# Antibody mutations at the interface with a MarR-type domain

The target was an HTH MarR-type domain-containing protein from Candidatus Pelagibacteraceae. All structures and binding effects described here were computed, and none was measured.

Target sequence: MSILLKSHASQKLKSKSNISEEFLPDKKKIDIKTFSSKVLTDLYKFSLSKNKLIRFFFSSRLHLILILEIVNAKNNENSFEYLCEKIDKQLGKRTTIQKILNDAIKIGLISKVPSKKDKRIKYFSATNEFTDAIETWILQKN

Starting antibody Fv: VH: DVQLQESGPSLVKPSQTLSLTCSVTGDSVESKSWSWIRKFPGNRLEYMGYVFSDGKVGYNPSLKSRISITRDTSKNQYYLDLNSVTTEDTATYYCANLLLRYWGQGTLVTVSA VL: DIVLTQSPATLSVTPGNSVSLSCRASQSVSKFLHWYQQKSHESPRLLIKYAEQLESGIPSRFRGRGRGTRFRLSINSVETEDFGMYFCQQSNSLPFTFGGGTKLEIK

This is the structural model for those sequences.
């Protein structure tokens, strides 16, 4: 969780250096207890958050995956059809994805916007209120 | 939508504590994270500090021995206390959300004998 | 602290002409650089976030660009309402810091 959420603001952590085994010591320090503890802390903190958008984001694994796909989408091409094709059918049915997206719009977590390339195409985008909440969390972790 | 309004004295004597209130409407003070900023004569802006939604605070190192930021969820307000002020603390003080998208109107505080 | 240096300190322009304002960071702030306008007796107004993203309600004549340590704000065909102070601000790390400002004034 925290590792995935940090990737949005973690450009300072991405090393473009010539990668050798000598220059990757931090990856060798991953242990299950530390990973587990960080994931648990985030799950409790955000599932019980007083911010309704953060609580919604952490409602289920499908909520997490779907919303992160929207945040990570390149060129704003994450239409409903694209999301249904990208998300493994074992993780969620089309009707469940539609309900989550509709609920996310209703509470102000995401909105539909026209594509820059073709105004007839609508894609989902995270709202300022949601992205500000996530950026605040990233700042707090640093 | 979220609205922020500063209140407090416009004149404070040197060595006293400057105390300001930010009243928040349109959201709960504990659901978001908040900031204090000031603008000195001459148009220099200084970020003073913050309070996260979980209550943790952080202060600009230049102020950390003198500054306190607190909040009161029952009044939906958060506060700035700046101890031991001098004339150099004369500034317009703003409350804002943490990422500085929404700002209060600002309140001028003059420190003078 | 990350120091933001704005230049020029003052920029005089005839309405209708275009201008460009500079902001330089003492170390990389990636894309986490924002632009504000502040007119006399008003609060700062967010114009551009994340270097290049126009805030809702801001005229399209404002354009930001840059990444890392060098950033610019451009205003195409300056209008009389555009005169005032312009500040850059970084959110890469706390404490946030501001540039010293550029005053845009009528020539």

Residues are numbered sequentially along each chain, without an antibody numbering scheme.

The starting design sat across the target's helical stretch from Asn128 to Gln140, also reaching Lys45 and the loop at Lys50. Heavy-chain Glu30 and Asp54 formed salt bridges with target Lys50 and Lys45, while heavy-chain Lys32 and Arg101 paired with target Glu129 and Asp132. Heavy-chain Phe52, Leu98 and Leu99 lay along the helix, and the light chain met target Asn128, Glu135 and Leu139. Each round mutated the working design, meaning the best so far, and was compared with it.

## The light-chain side and the target loop

Round 1 tried light-chain F96D, replacing a CDR-L3 ring that rested against target Leu139. The variant was expected to be a much weaker binder. It could not be placed reliably on the target, perhaps because a carboxylate is costly to bury beside a leucine.

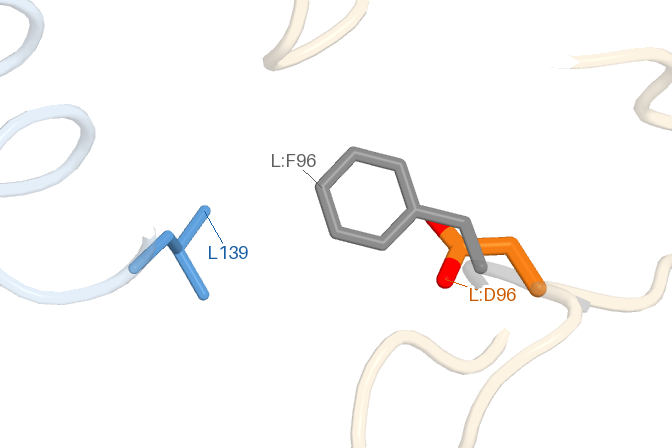
Light-chain F96D beside target Leu139, with the old side chain gray, the new one orange and target residues blue. Each close-up shows one of several predicted models, with close polar atoms joined by dashes; the text counts only contacts that most of the models share.

In round 2, heavy-chain S31T altered a CDR-H1 serine that grazed target Lys50 and Asn51. A weaker binder was predicted. Thr31 settled against Lys50, but heavy-chain Asp54 lost its hydrogen bond to target Gln140. Although heavy-chain Asp27 also escaped the like charge of target Glu129, the branched side chain may have shifted the fit unfavorably.

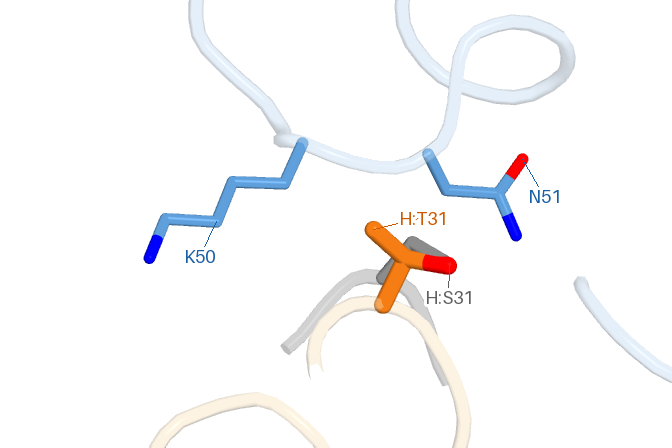
Heavy-chain S31T with target Lys50 and Asn51.

Round 3 combined heavy-chain S33V with light-chain Y50W. Ser33 had only brushed target Thr136, whereas Tyr50 in CDR-L2 lay against target Glu135. The pair was expected to make a far weaker binder, and no dependable pose emerged. Either larger side chain could have crowded the helix, but their effects were not separated.

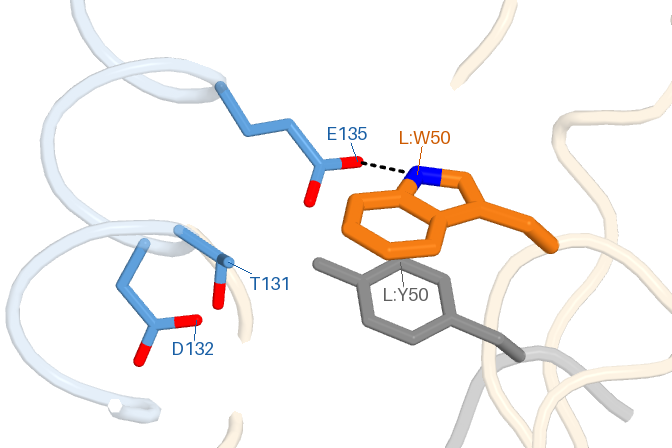
Light-chain Y50W with target Thr131, Asp132 and Glu135.

Round 4 paired heavy-chain K56A, at a CDR-H2 lysine marginally touching target Gln140, with light-chain F96L, at the ring on target Leu139. This variant was expected to be a stronger binder and became the working design. Ala56 remained peripheral and Leu96 made no consistent target contact, but light-chain Leu94 now rested on Leu139. Heavy-chain Lys32 lost its packing against target Glu129 while keeping the salt bridge. Neither mutation could be credited alone. The ring at 96 was evidently replaceable in this pairing, suggesting that aspartate's polarity had been the trouble in round 1.

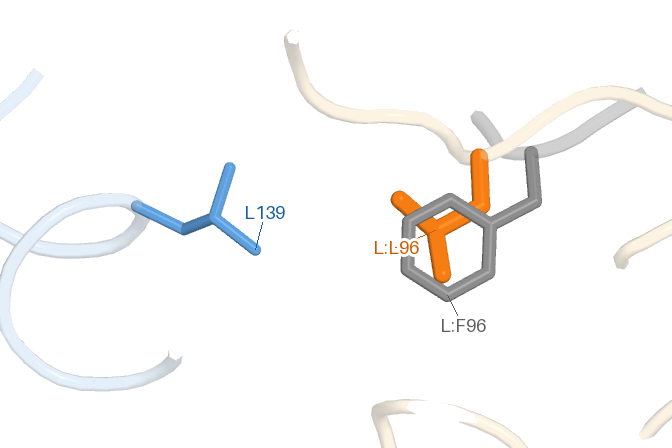
Light-chain F96L near target Leu139.

## The heavy-chain contacts along the helix

Round 5 introduced heavy-chain F52K in CDR-H2, where the phenylalanine covered target Thr136 and Gln140. The prediction was a much weaker binder, with no trustworthy placement. Lysine lacks the ring's flat packing surface, and its charge may have been unwelcome near target Lys45.

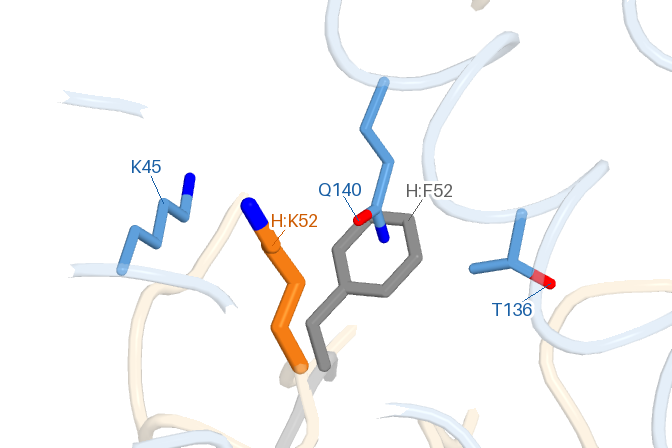
Heavy-chain F52K with target Lys45, Thr136 and Gln140.

Heavy-chain K32R, in round 6, exchanged the CDR-H1 residue salt-bridged to target Glu129. Expected binding was essentially unchanged, so Lys32 stayed. Arginine preserved the bridge, suggesting that either positive side chain could serve. Heavy-chain Leu99 gained packing against target Glu135 and light-chain Ser91 hydrogen-bonded to it, without a net benefit.

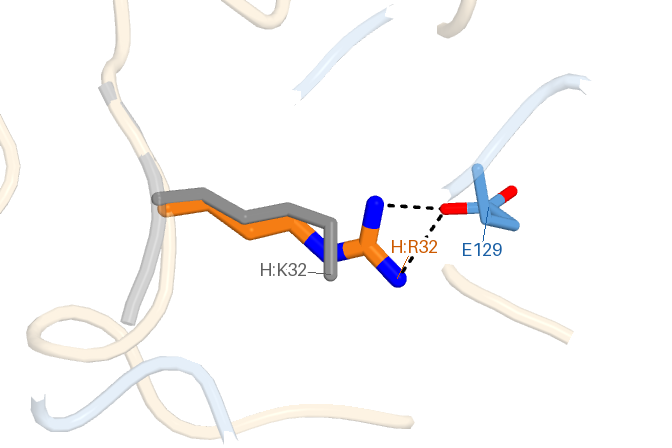
Heavy-chain K32R with target Glu129.

Round 7 brought together heavy-chain D54S and light-chain V29I. Asp54 in CDR-H2 had leaned on target Lys45, formed a salt bridge with it and hydrogen-bonded to target Gln140; Val29 had no regular target contact. The result was expected to be a far weaker binder and lacked a reliable pose. Removing the charge that paired with Lys45 was the likelier cause, though V29I was not tested alone.

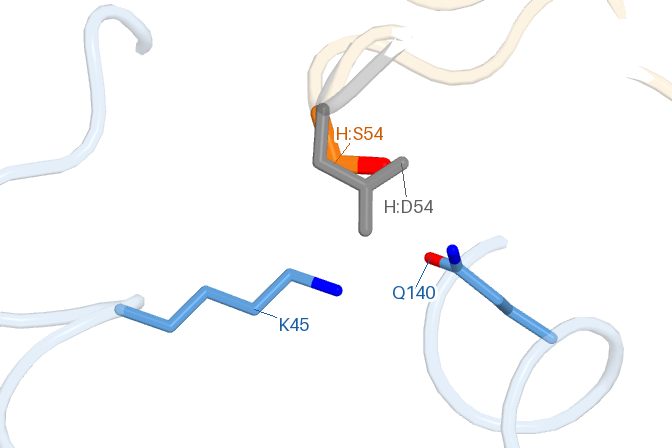
Heavy-chain D54S laid onto the earlier design's pose, with target Lys45 and Gln140.

In round 8, heavy-chain F52N accompanied light-chain S91Y, changing the ring on target Thr136 and Gln140 and a CDR-L3 serine that skimmed target Leu139. Together they were expected to give a weaker binder. Asn52 hydrogen-bonded to Gln140, while Tyr91 only brushed target Glu135 and Leu139. Heavy-chain Leu98 and Leu99 gained packing against Gln140 and Glu135, respectively, but heavy-chain Asp54 lost both its Gln140 hydrogen bond and its packing against target Lys45. The new contacts apparently did not repay the losses, whichever mutation was responsible.

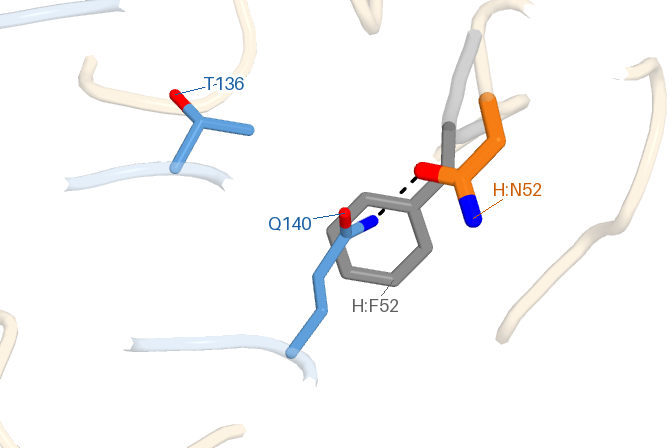
Heavy-chain F52N with target Thr136 and Gln140.

Round 9 tested heavy-chain F52L, again at the ring over target Thr136 and Gln140. A much weaker binder was expected, and its position on the target was uncertain. Since leucine is also nonpolar, the ring's size and shape probably mattered. Why the asparagine variant had fared less badly was unclear.

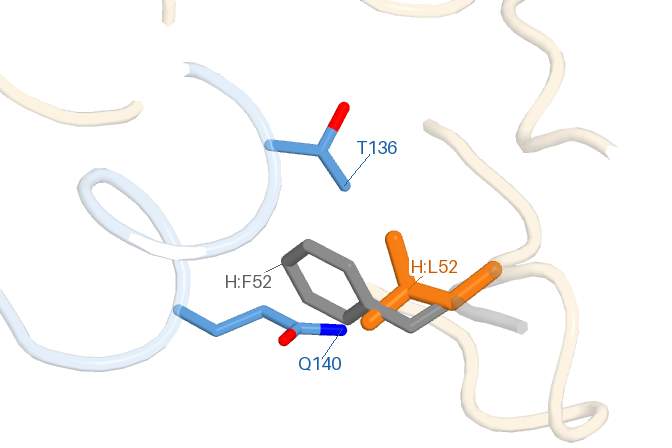
Heavy-chain F52L with target Thr136 and Gln140.

Round 10 made heavy-chain R101N in CDR-H3, where arginine lay against target Asn128 and formed a salt bridge with target Asp132. This was expected to be a far weaker binder. No convincing pose was found, plausibly because a short, neutral amide could not supply the reach and charge suited to this acidic patch.

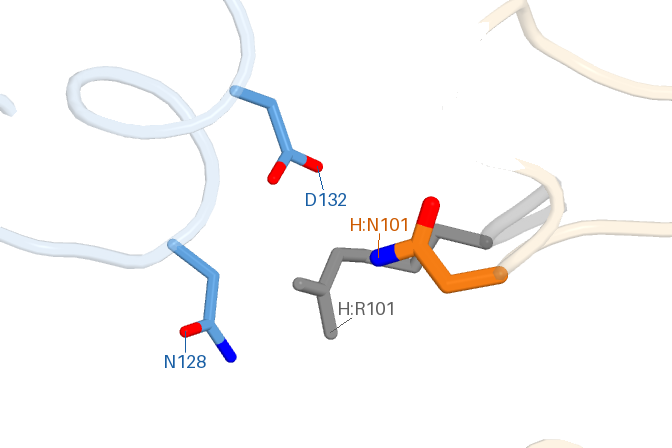
Heavy-chain R101N laid onto the earlier design's pose, with target Asn128 and Asp132.

Heavy-chain S31Q/L99G followed in round 11. In the working design, Ser31 sat against target Lys50 and made a backbone hydrogen bond with target Asn51, while Leu99 in CDR-H3 rested on target Asp132. The prediction was for a much weaker binder, whose pose remained unresolved. Glutamine might have crowded the target loop, and glycine might have removed packing and loosened CDR-H3; either could have been responsible.

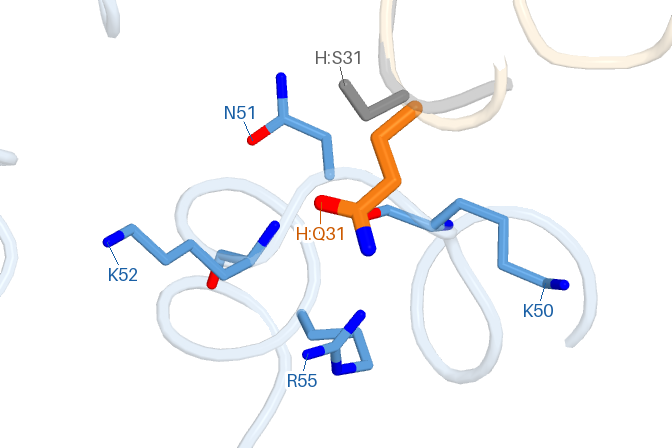
Heavy-chain S31Q laid onto the earlier design's pose, with target Lys50, Asn51, Lys52 and Arg55.

## The acidic face and its surroundings

Round 12 placed light-chain S91D at the serine bordering target Leu139. It was expected to yield a far weaker binder, and no stable placement was obtained. A negative charge between nonpolar Leu139 and acidic target Glu135 probably suited neither neighbor.

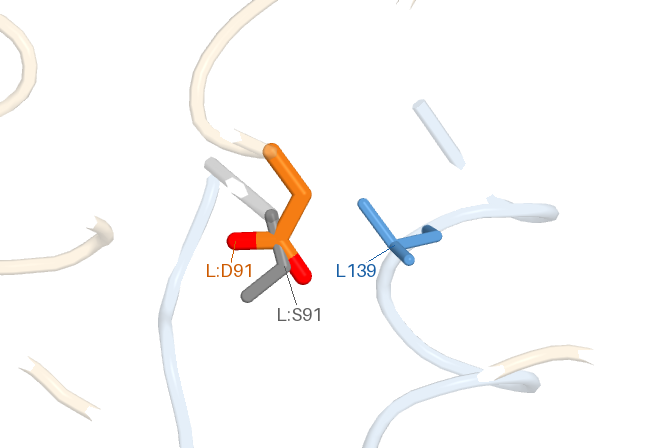
Light-chain S91D laid onto the earlier design's pose, with target Leu139.

Round 13 used heavy-chain F52L/R101E, changing the ring on target Thr136 and Gln140 and the arginine at target Asn128 and Asp132. The variant was expected to be a much weaker binder and had no credible pose. Glutamate would likely repel Asp132, but F52L alone had already caused a large predicted loss, so the charge reversal could not be judged separately.

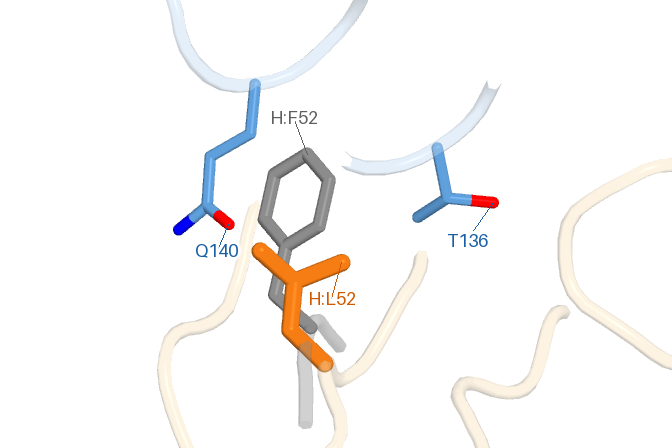
Heavy-chain F52L laid onto the earlier design's pose, with target Thr136 and Gln140.

Round 14 returned to heavy-chain S31T, now with the serine lying against target Lys50 and making its backbone hydrogen bond with target Asn51. As before, a weaker binder was expected. Thr31 kept the Lys50 contact but not the hydrogen bond, and heavy-chain Asp54 no longer leaned on target Lys45. Both threonine variants thus disturbed Asp54, suggesting that extra bulk here affected the neighboring CDR.

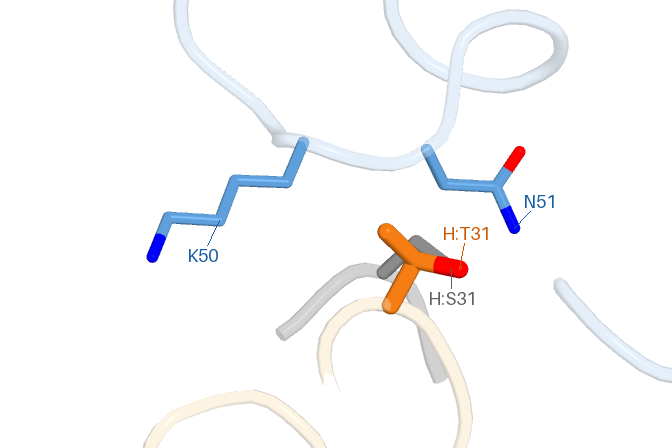
Heavy-chain S31T beside target Lys50 and Asn51.

In round 15, light-chain F32W enlarged a CDR-L1 ring in glancing contact with target Glu135. It was expected to be neither a stronger nor a weaker binder, and Phe32 was retained. Tryptophan touched Glu135 just as lightly, so its extra surface seemed to go unused. Heavy-chain Leu99 and light-chain Ser91 gained the same Glu135 contacts as in round 6, again without an advantage.

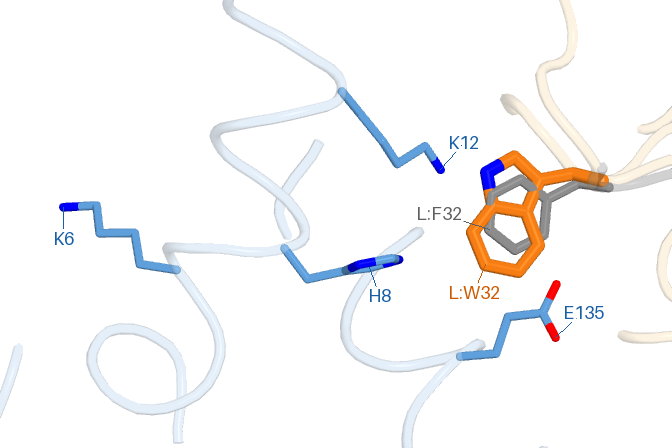
Light-chain F32W with target Lys6, His8, Lys12 and Glu135.

Round 16 tried light-chain S91G, removing the side chain that skimmed target Leu139. The variant was expected to be a stronger binder and became the working design. Gly91 itself only grazed target Glu135 and Leu139. Elsewhere, heavy-chain Arg101 added a salt bridge to Glu135, heavy-chain Leu99 settled against that glutamate, and heavy-chain Lys32 regained its packing with target Glu129. Extra room or backbone freedom may have let the helix seat more closely, consistent with the poorer results for variants carrying aspartate or tyrosine here.

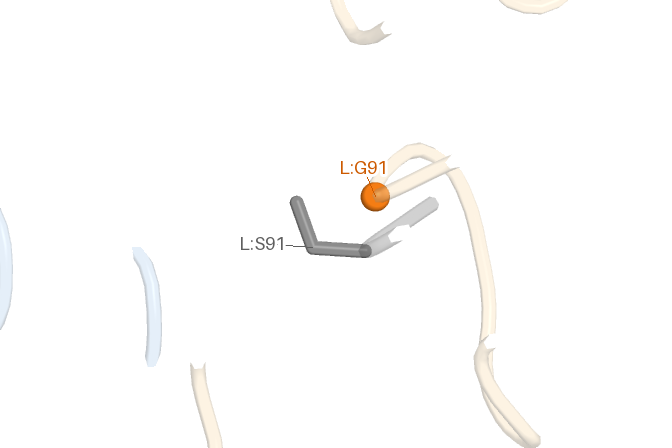
Light-chain S91G, with no target residue close enough to be drawn.

## The complete interface

The best design overall carried heavy-chain K56A and light-chain S91G/F96L. It was expected to be a much stronger binder than the start, although confidence in its modelled interface was only moderate.

Final antibody Fv: VH: DVQLQESGPSLVKPSQTLSLTCSVTGDSVESKSWSWIRKFPGNRLEYMGYVFSDGAVGYNPSLKSRISITRDTSKNQYYLDLNSVTTEDTATYYCANLLLRYWGQGTLVTVSA VL: DIVLTQSPATLSVTPGNSVSLSCRASQSVSKFLHWYQQKSHESPRLLIKYAEQLESGIPSRFRGRGRGTRFRLSINSVETEDFGMYFCQQGNSLPLTFGGGTKLEIK

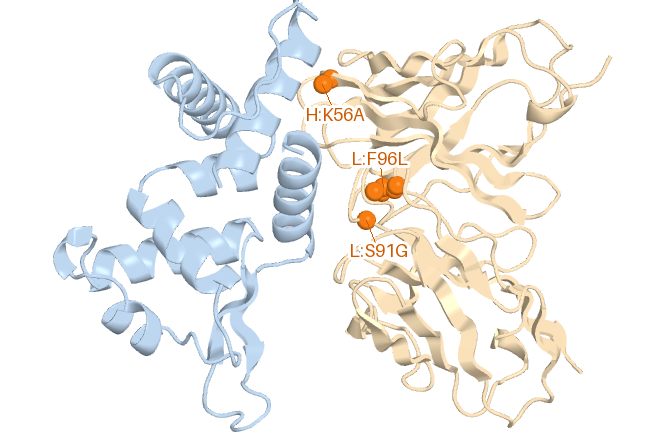
The whole final complex, with the target pale blue, the binder pale orange and side chains that differ from the start as orange spheres.

The predictions favored matching charges across this site. Target Asp132 and Glu135 suited a long, positive side chain at heavy-chain 101, and target Glu129 accepted lysine or arginine at heavy-chain 32. Heavy-chain Glu30 and Asp54 supplied negative partners for target Lys50 and Lys45, though Glu30 was never varied.

The predictions also favored the aromatic heavy-chain Phe52 over target Thr136 and Gln140, and a small serine at heavy-chain 31 against the target loop. Heavy-chain Leu98 and Leu99 lined the helix, and light-chain Tyr50 and Phe32 met target Glu135. Around target Leu139, the preferred arrangement had light-chain Leu94 in contact, glycine at light-chain 91 and leucine at light-chain 96, the last tested only alongside heavy-chain Ala56. The changes to avoid, on these predictions, were aspartate at light-chain 91 or 96, added bulk at heavy-chain 31, and loss of the heavy-chain Phe52 ring or Arg101 charge.